Changing a nanobody against an NADPH-dependent FMN reductase-like protein

The target was an NADPH-dependent FMN reductase-like domain-containing protein from unclassified Elusimicrobiota, possibly a single domain of it.

Target sequence: MKLLAIYGSPRENGNTDILLNEAVKVAGTNKYAVEKLFIRDLNIKPCRGCRACDTTGNCVIFDDMTAKVYPLLETCDIVVISSPVFYYGLPGHLKCMIDRAQCFWAKKYLIKSQISNLKFEIERRGGFICAGATKGEKLFDGVRLTVKYFYDSFNIKYAEELFVRRVDQKGEVLAVDAVKDAYEFGKKITA

Starting nanobody, numbered sequentially along the chain: QVQLQESGGGLVQAGGSLRLSCAASGSLSSMNMLGWYRQAPGKQRELVAVIISGRTMYADSVKGRFTISRDNAKNTVYLQMDSLRPEDTAVYYCNAFSIGSRTKDYWGQGTQVTVSS

The predicted pose of the binder on its target:
Amino acid sequence: MKLLAIYGSPRENGNTDILLNEAVKVAGTNKYAVEKLFIRDLNIKPCRGCRACDTTGNCVIFDDMTAKVYPLLETCDIVVISSPVFYYGLPGHLKCMIDRAQCFWAKKYLIKSQISNLKFEIERRGGFICAGATKGEKLFDGVRLTVKYFYDSFNIKYAEELFVRRVDQKGEVLAVDAVKDAYEFGKKITA
Amino acid sequence: QVQLQESGGGLVQAGGSLRLSCAASGSLSSMNMLGWYRQAPGKQRELVAVIISGRTMYADSVKGRFTISRDNAKNTVYLQMDSLRPEDTAVYYCNAFSIGSRTKDYWGQGTQVTVSS
């Protein structure tokens, strides 16, 4: 079984990178192979809203989303995304990947094909690890919806979340004891 | 560890053909994606052709003119480039990508293709 870990932060080794690395430590003991994908290292052009995928189920843009991201999203049993909050949303580079899911939404809801959980022994599960600098109650409401609907396009159930408030500079997540919570998140998503 | 080395680049007139080869130091049969990228001067590197799970896919700019293939016995990936145009001038890079227990992303050093008008 395979777990895809998507590192959505533009900042290498930031707080959400630390959390996701901790969360995947238990995956090997639960017989999950971990695939790591760093959005900051990929050239993913934004969706242009052309709607060409409505009839084909395929995006016409031919880039790293095509070569590296879609194959992983189609084959991994578990997907976990980590990201900071940028302006109550996802960072722009990660959002480019999110918006490029439109062709899978079209497959599912317009064409009504390519919805195949039969090749998976378990229900596909998705997790979301997110951190923000403030304490506001609604800090994560928008990003939660965004990731949940992204997962829906791939027939992935939104199953587990870890949200960490009041972290901004690299390493601050270590001071708020969130690393233990990340490990528990990893245990739950791979159970 | 896999090392990739491209060959077969050079100078060719518009309308001509070239065959690029990418020799691997290790087995390519375990790779989920094999591809060719190119980078023209002052531009970003772009995906040109790819083999993913036995399927071939091409950028619109090269469809019908370029053909990607592989020979597992020789551990080699090929790019046959026909009907070449000046805008195909670039450094061409071979890429191998594995989805296995760790994502492995291997790049060649590149080979120059120059298409004269």
């Amino acid at each position: 079984m395979k777990l895809l870990a998507i590192y959505g932060s533009p900042r290498e080794n930031g707080n959400t990178d630390i959390l996701l690395n901790e969360a995947v430590k238990v995956a090997g003991t639960n017989k999950y192979a971990v695939e790591k994908l760093f959005i900051r290292d990929l050239n993913i052009k934004p969706c242009r809203g052309c709607r060409a995928c409505d009839t084909t189920g395929n995006c016409v843009i031919f880039d790293d989303m095509t070569a590296k991201v879609y194959p992983l999203l189609e084959t991994c049993d578990i997907v976990v995304i980590s990201s900071p909050v940028f302006y109550y949303g996802l960072p722009g580079h990660l959002k480019c990947m999110i918006d490029r899911a439109q062709c899978f939404w079209a497959k599912k809801y317009l064409i009504k094909s390519q919805i195949s959980n039969l090749k998976f022994e378990i229900e596909r599960r998705g997790g979301f690890i997110c951190a923000g600098a403030t304490k506001g109650e609604k800090l994560f409401d928008g990003v939660r919806l965004t990731v949940k609907y992204f997962y829906d396009s791939f027939n992935i159930k939104y199953a587990e979340e870890l949200f960490v408030r009041r972290v901004d500079q690299k390493g601050e997540v270590l001071a708020v004891d969130a690393v233990k919570d990340a490990y528990e998140f990893g245990k739950k998503i791979t159970a | 560890q896999v090392q990739l080395q491209e060959s077969g680049g050079g100078l060719v007139q518009a309308g001509g053909s070239l065959r690029l080869s990418c020799a691997a130091s290790g087995s390519l049969s375990s790779m989920n994606m094999l591809g060719w990228y190119r980078q023209a001067p002052g531009k970003q590197r772009e995906l040109v052709a790819v083999i993913i799970s036995g399927r071939t896919m091409y950028a619109d700019s090269v469809k019908g003119r370029f053909t990607i293939s592989r020979d597992n016995a020789k551990n080699t990936v090929y790019l046959q480039m026909d009907s070449l145009r000046p805008e195909d001038t670039a450094v061409y890079y071979c890429n191998a990508f594995s989805i296995g227990s760790r994502t492995k992303d291997y790049w060649g050093q590149g080979t120059q293709v120059t298409v004269s008008s």

All the structures and binding effects described here were inferred by computation, and none was observed in an experiment.

The first trial made F97K/S101M in the nanobody's CDR3 loop, and predicted binding was weaker. Neither the starting design nor this variant could be placed reliably on the target, so there were no contacts to explain the difference.

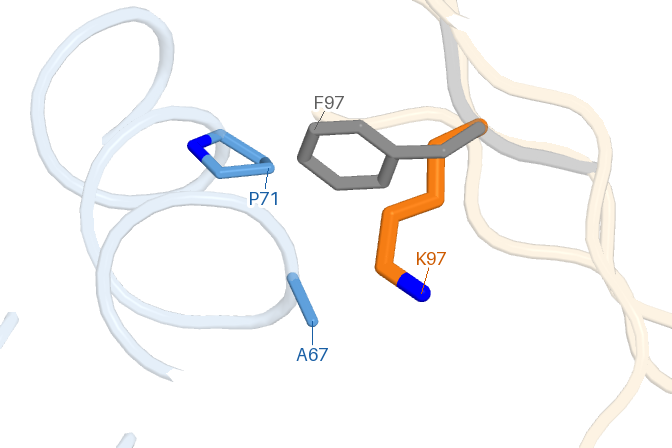
F97K near target A67 and P71, with the old side chain gray, the new one orange and target residues blue. Throughout, dashed lines are the polar contacts of just the one model drawn; a bond that most other predictions lack is treated as absent in the text.

Trial 2, S98A/G100P, was also predicted to bind worse. It removed a hydroxyl from CDR3 and put rigid proline in place of flexible glycine, but no dependable binding arrangement emerged.

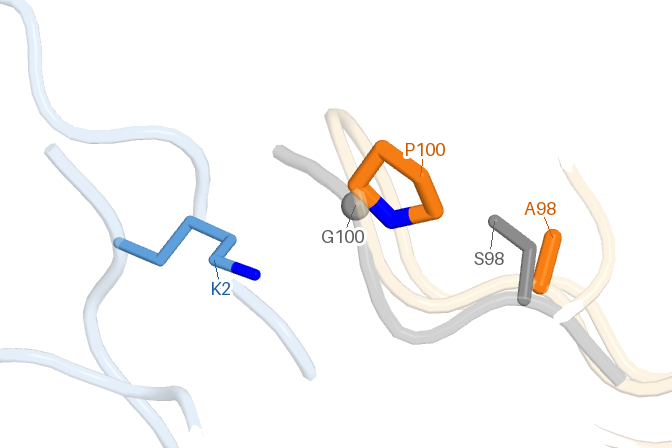
S98A/G100P, shown with target K2.

In trial 3, D105Q weakened predicted binding. A negative charge late in CDR3 gave way to a neutral amide, with the nanobody's position still uncertain.

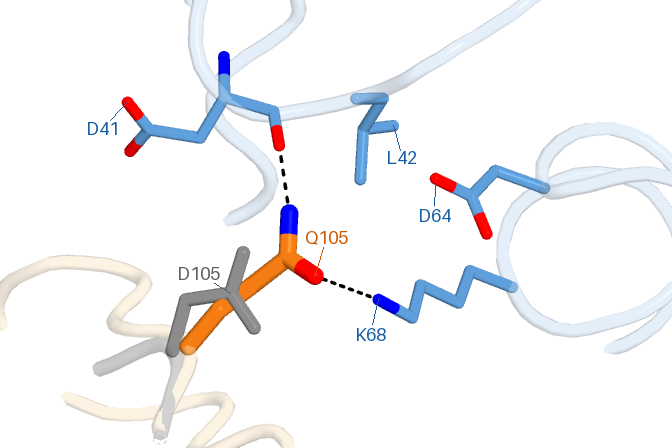
D105Q among target D41, L42, D64 and K68.

Trial 4 combined F97G/G100V and was predicted to destabilize the complex. The loop lost an aromatic ring and gained a branched side chain, again without a trustworthy interface to interpret.

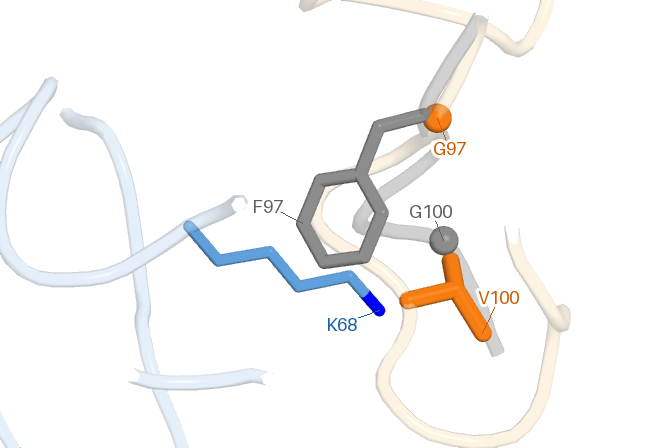
F97G/G100V, shown with target K68.

With F97M/G100Y/S101L in trial 5, predicted binding was weaker once more. Making CDR3 bulkier in this way did not settle it on the target, and the starting sequence remained the working design.

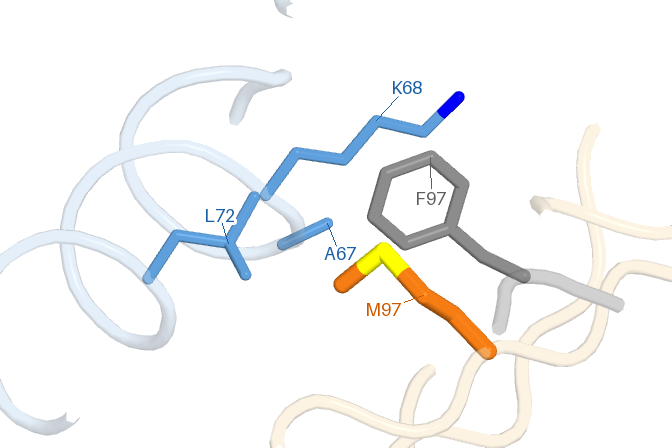
F97M beside target A67, K68 and L72.

Trial 6 made Y58D/I99Y, in CDR2 and CDR3, and was predicted to bind better. A well-defined complex now appeared. The nanobody's Y99 lay against target E35, on a strand, and L72, on a helix, and hydrogen-bonded to the backbone of target A67. Tyrosine suits such a junction, offering a broad ring for packing and a hydroxyl for polar partners. The new D58 only grazed target F62, so Y99 seemed the likelier contributor, though the two were not separated. Both changes entered the working design.

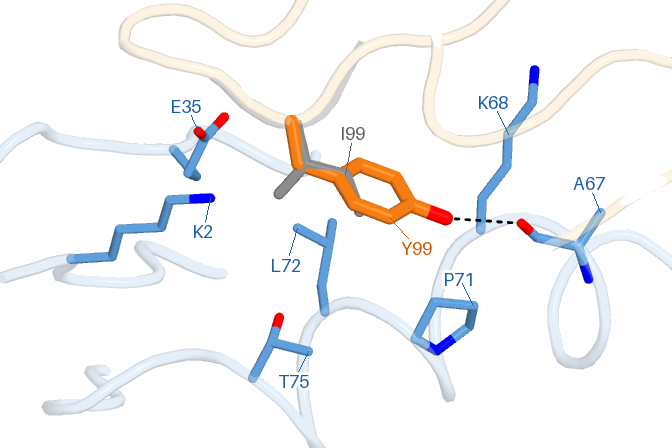
I99Y with target E35, A67, L72 and their neighbors.

In trial 7, Y99E/G100N made predicted binding much weaker, and the defined arrangement was lost. Glutamate removed the ring and could have brought a negative charge up against target E35. The nanobody's G100 had hydrogen-bonded to that same residue through its backbone, and asparagine may have disturbed the fit. Either change could have been responsible.

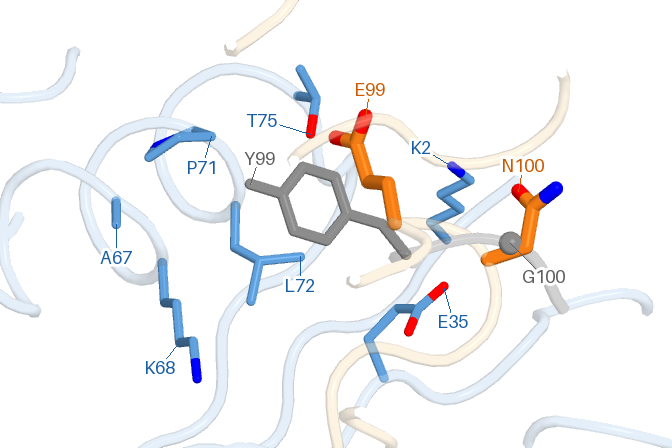
Y99E/G100N near target E35, A67 and L72.

Trial 8, M57K/D105N, was predicted to stabilize the complex. In CDR2, M57 had rested against target F62 and T66, while K57 kept only F62, a ring that the hydrocarbon stretch of lysine can lie along. In CDR3, D105 had formed a salt bridge with target K68, which N105 merely brushed. These reduced contacts did not explain the gain. Both changes made the nanobody more positive, which might suit a surface carrying target D63 and D64, but that was conjecture. The pair was carried forward.

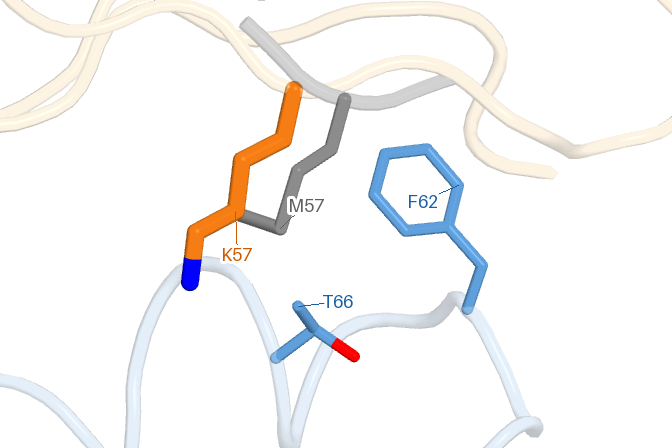
M57K next to target F62 and T66.

Trial 9 brought K57R/Y99H/G100L, and predicted binding was weaker. R57 stayed against target F62. H99 kept target L72 and made a backbone hydrogen bond to target K2, but lost tyrosine's packing on E35. L100 retained its bond to target E35 while giving up the backbone-to-backbone bond that glycine had made with K36. Elsewhere, the nanobody's S101 gained a backbone bond to target E35, and its I52 left target A67. The loop seemed to have shifted along the strand, with new bonds failing to make up for the old fit.

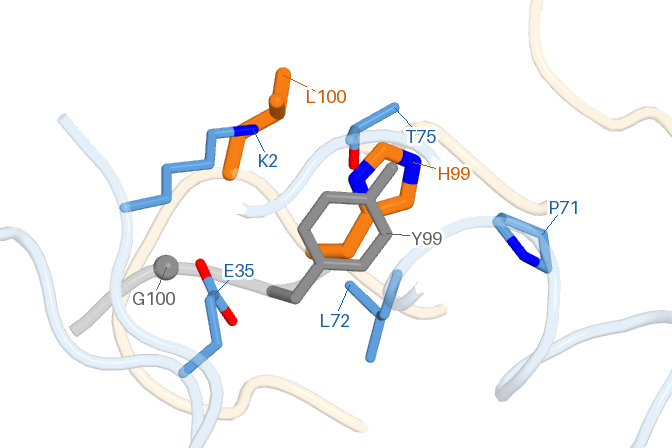
Y99H/G100L with target K2, E35 and L72.

The F97D/S101V variant of trial 10 was predicted to bind far worse, and could no longer be positioned with confidence. F97 had lain against target K68, whose long side chain offers a nonpolar flank. Aspartate might look like a natural partner for lysine, but it cannot provide a ring's packing surface. S101 had only skimmed target V34 and K36, although valine there could also have altered the loop's shape.

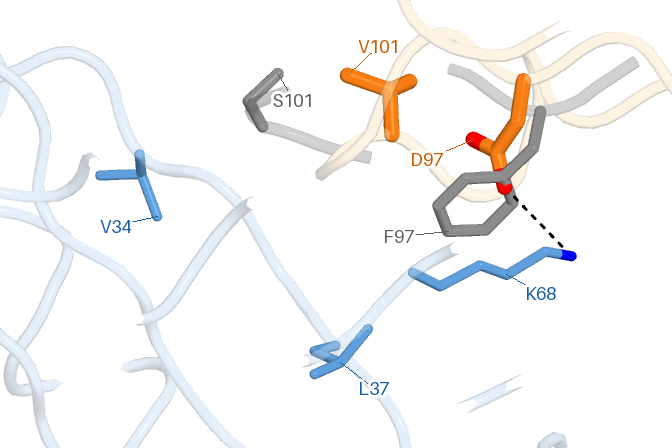
F97D/S101V near target V34, L37 and K68.

Trial 11 paired I52V/S101L and was predicted to destabilize the complex greatly, leaving no reliable arrangement. The nanobody's I52, in CDR2, had covered target A67 and P71, a small nonpolar patch on the helix. Valine is one carbon shorter and may have fallen short of it, while leucine added bulk where serine had sat lightly beside the strand.

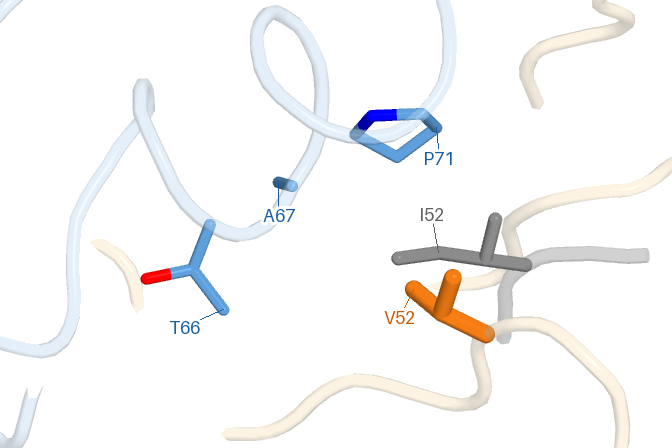
I52V facing target T66, A67 and P71.

In trial 12, D58Y/S101L was predicted to bind worse, though the complex stayed defined. Y58 grazed target F62 just as aspartate had, and L101 made a backbone hydrogen bond to target K36. Those contacts did not account for the decline. Because L101 was compatible with a defined complex here, suspicion for the preceding collapse leaned toward I52V, without proving it.

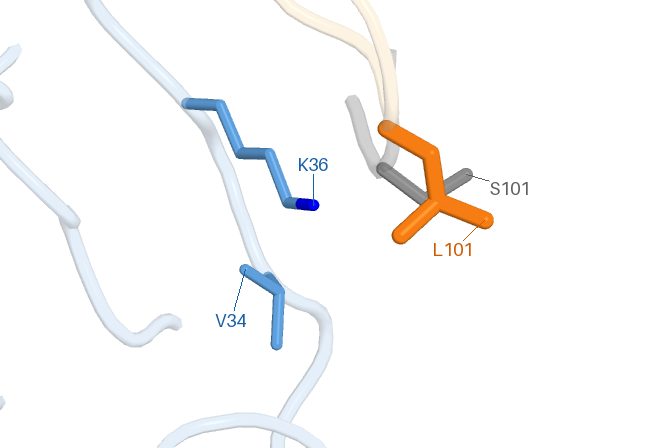
S101L beside target V34 and K36.

Trial 13, K57R/T103D, left predicted binding much weaker. Arginine again preserved the contact with target F62. The visible loss was in CDR3, where T103 had hydrogen-bonded to the backbone of target K36 and rested against F38, whereas D103 held no lasting contact. A charged carboxylate is a poor match for an aromatic face and cannot donate a hydrogen bond as threonine does, making T103D the more probable cause.

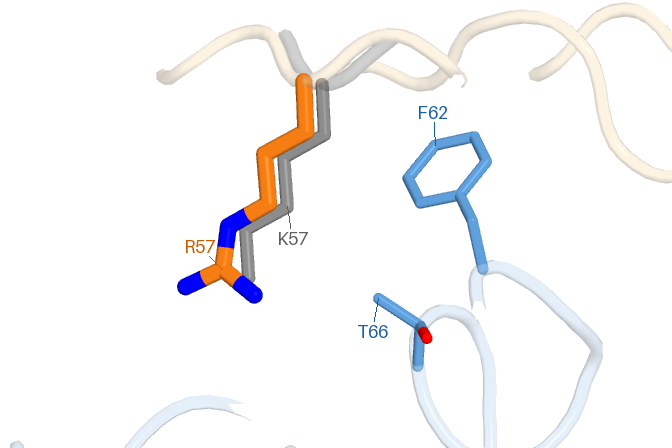
K57R next to target F62 and T66.

With F97I/G100V in trial 14, the nanobody was predicted to bind far worse and its placement became uncertain. F97 had packed against target K68, and G100 had made backbone bonds to target E35 and K36. Isoleucine kept the nonpolar character but not the flat ring, and valine restricted a backbone that may have needed glycine's freedom. Their effects could not be told apart.

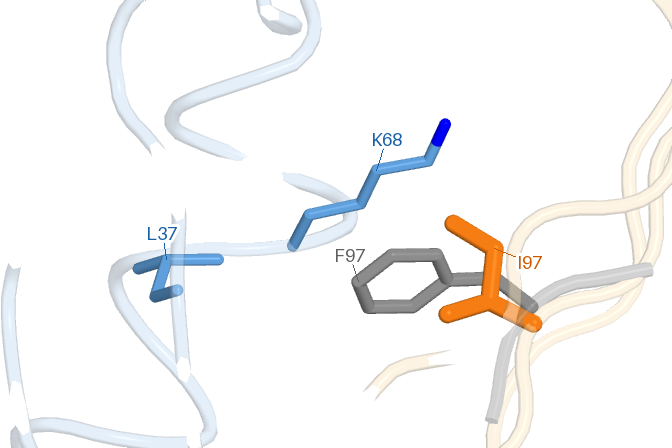
F97I near target L37 and K68.

Trial 15 made the single change M33G in CDR1, and predicted binding was much weaker. Methionine had reached target A67 and K68 on the helix. Removing its side chain presumably left a gap there, and no dependable complex remained. In this working design, M33 mattered.

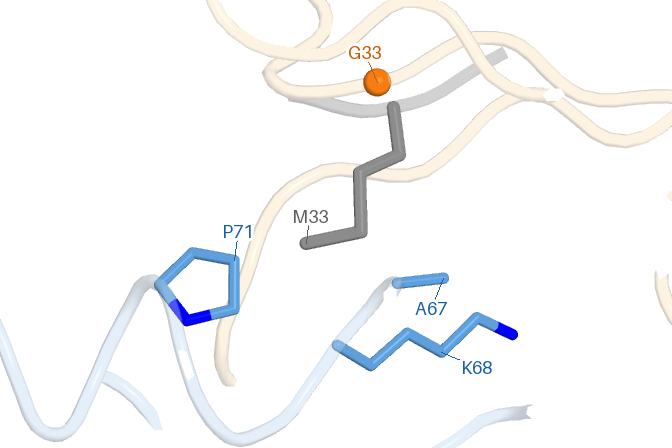
M33G opposite target A67, K68 and P71.

In trial 16, T103P alone was predicted to stabilize the complex. Threonine's hydrogen bond to the target K36 backbone disappeared, but proline packed against both K36 and F38. That bond was therefore dispensable, and the trouble with aspartate had more likely been its charge or lost packing. Proline offered a compact nonpolar ring and may also have stiffened CDR3 in a useful shape. It joined the working design.

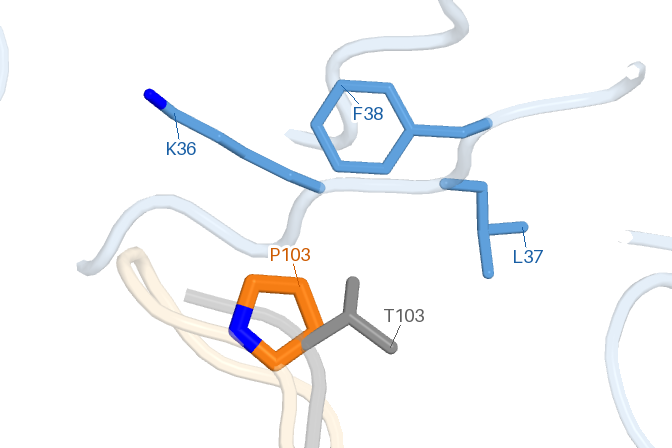
T103P alongside target K36, L37 and F38.

Trial 17 combined M33G/D58Y/F97W and was predicted to bind better. G33 made no persistent contact, and Y58 still only brushed target F62. Where F97 had lain against target L37 and K68, W97 covered A67 and K68, the very residues that M33 had covered. The larger ring plausibly took over methionine's role, with glycine making room, which would explain why a change so damaging alone was now tolerated. The gain came even though the nanobody's I52 lost target A67, and its Y99 lost target E35 and K68. No change could be credited individually. All three were kept, returning position 58 to its original tyrosine.

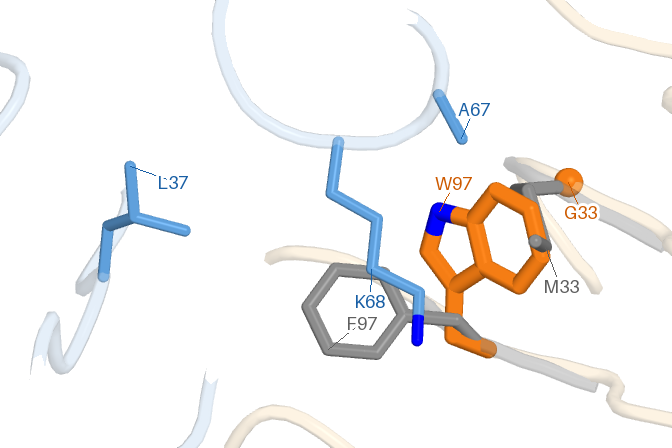
M33G/F97W with target L37, A67 and K68.

Trial 18, S101I/P103W, was predicted to destabilize the complex substantially. S101 had by now formed a backbone-to-backbone hydrogen bond with target V34, but I101 only skimmed V34 and K36. W103 kept target F38 and reached L42, while losing K36. The nanobody's framework Y37 gained a hydrogen bond to target K68, and its Y99 regained packing on target E35, yet these did not compensate. The added bulk may have pried CDR3 away from the strand.

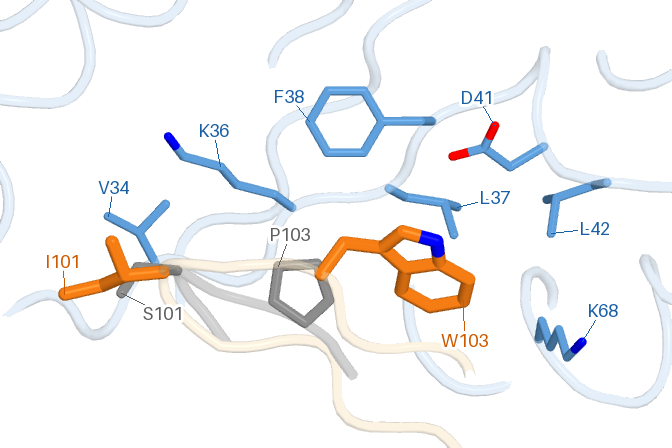
S101I/P103W with target V34, K36, F38 and L42.

The best design overall was that of trial 17, which differed from the start by M33G/M57K/F97W/I99Y/T103P/D105N. It was predicted to bind far better than the starting nanobody, with a confidently modelled interface.

Final sequence: QVQLQESGGGLVQAGGSLRLSCAASGSLSSMNGLGWYRQAPGKQRELVAVIISGRTKYADSVKGRFTISRDNAKNTVYLQMDSLRPEDTAVYYCNAWSYGSRPKNYWGQGTQVTVSS

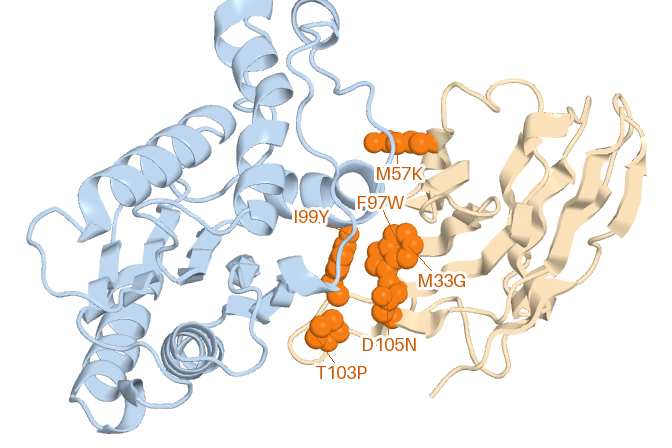
The whole final complex, with the target pale blue, the nanobody pale orange and side chains that differ from the start as orange spheres.

What the predictions favored against this target was a binder that covered its helix and followed its neighboring strand. On the helix, the nanobody's W97 lay against target A67 and K68, Y99 against L72 and I52 against P71, while its N95 hydrogen-bonded to target K68. This called for large aromatics at 97 and 99 and a nonpolar side chain of sufficient reach at 52. Along the strand, the nanobody's G100 and S101 used their backbones to bond with target V34, E35 and K36, and its P103 packed on target K36 and F38. Here the predictions favored small or compact residues. Around target F62, the nanobody's L47, V50, K57 and A59 supplied hydrocarbon surface, and its framework Y37 and R45 added hydrogen bonds to target D64 and N43, respectively.

The predictions argued against acidic residues at binder positions 97, 99 and 103, larger side chains at 100 and 101, tryptophan at 103 and shortening I52, although each was tried only in company with other changes. They also argued against removing M33 unless another side chain covered the helix in its place. Keeping that packing and the fit along the strand appeared to matter more than preserving every side-chain hydrogen bond or salt bridge.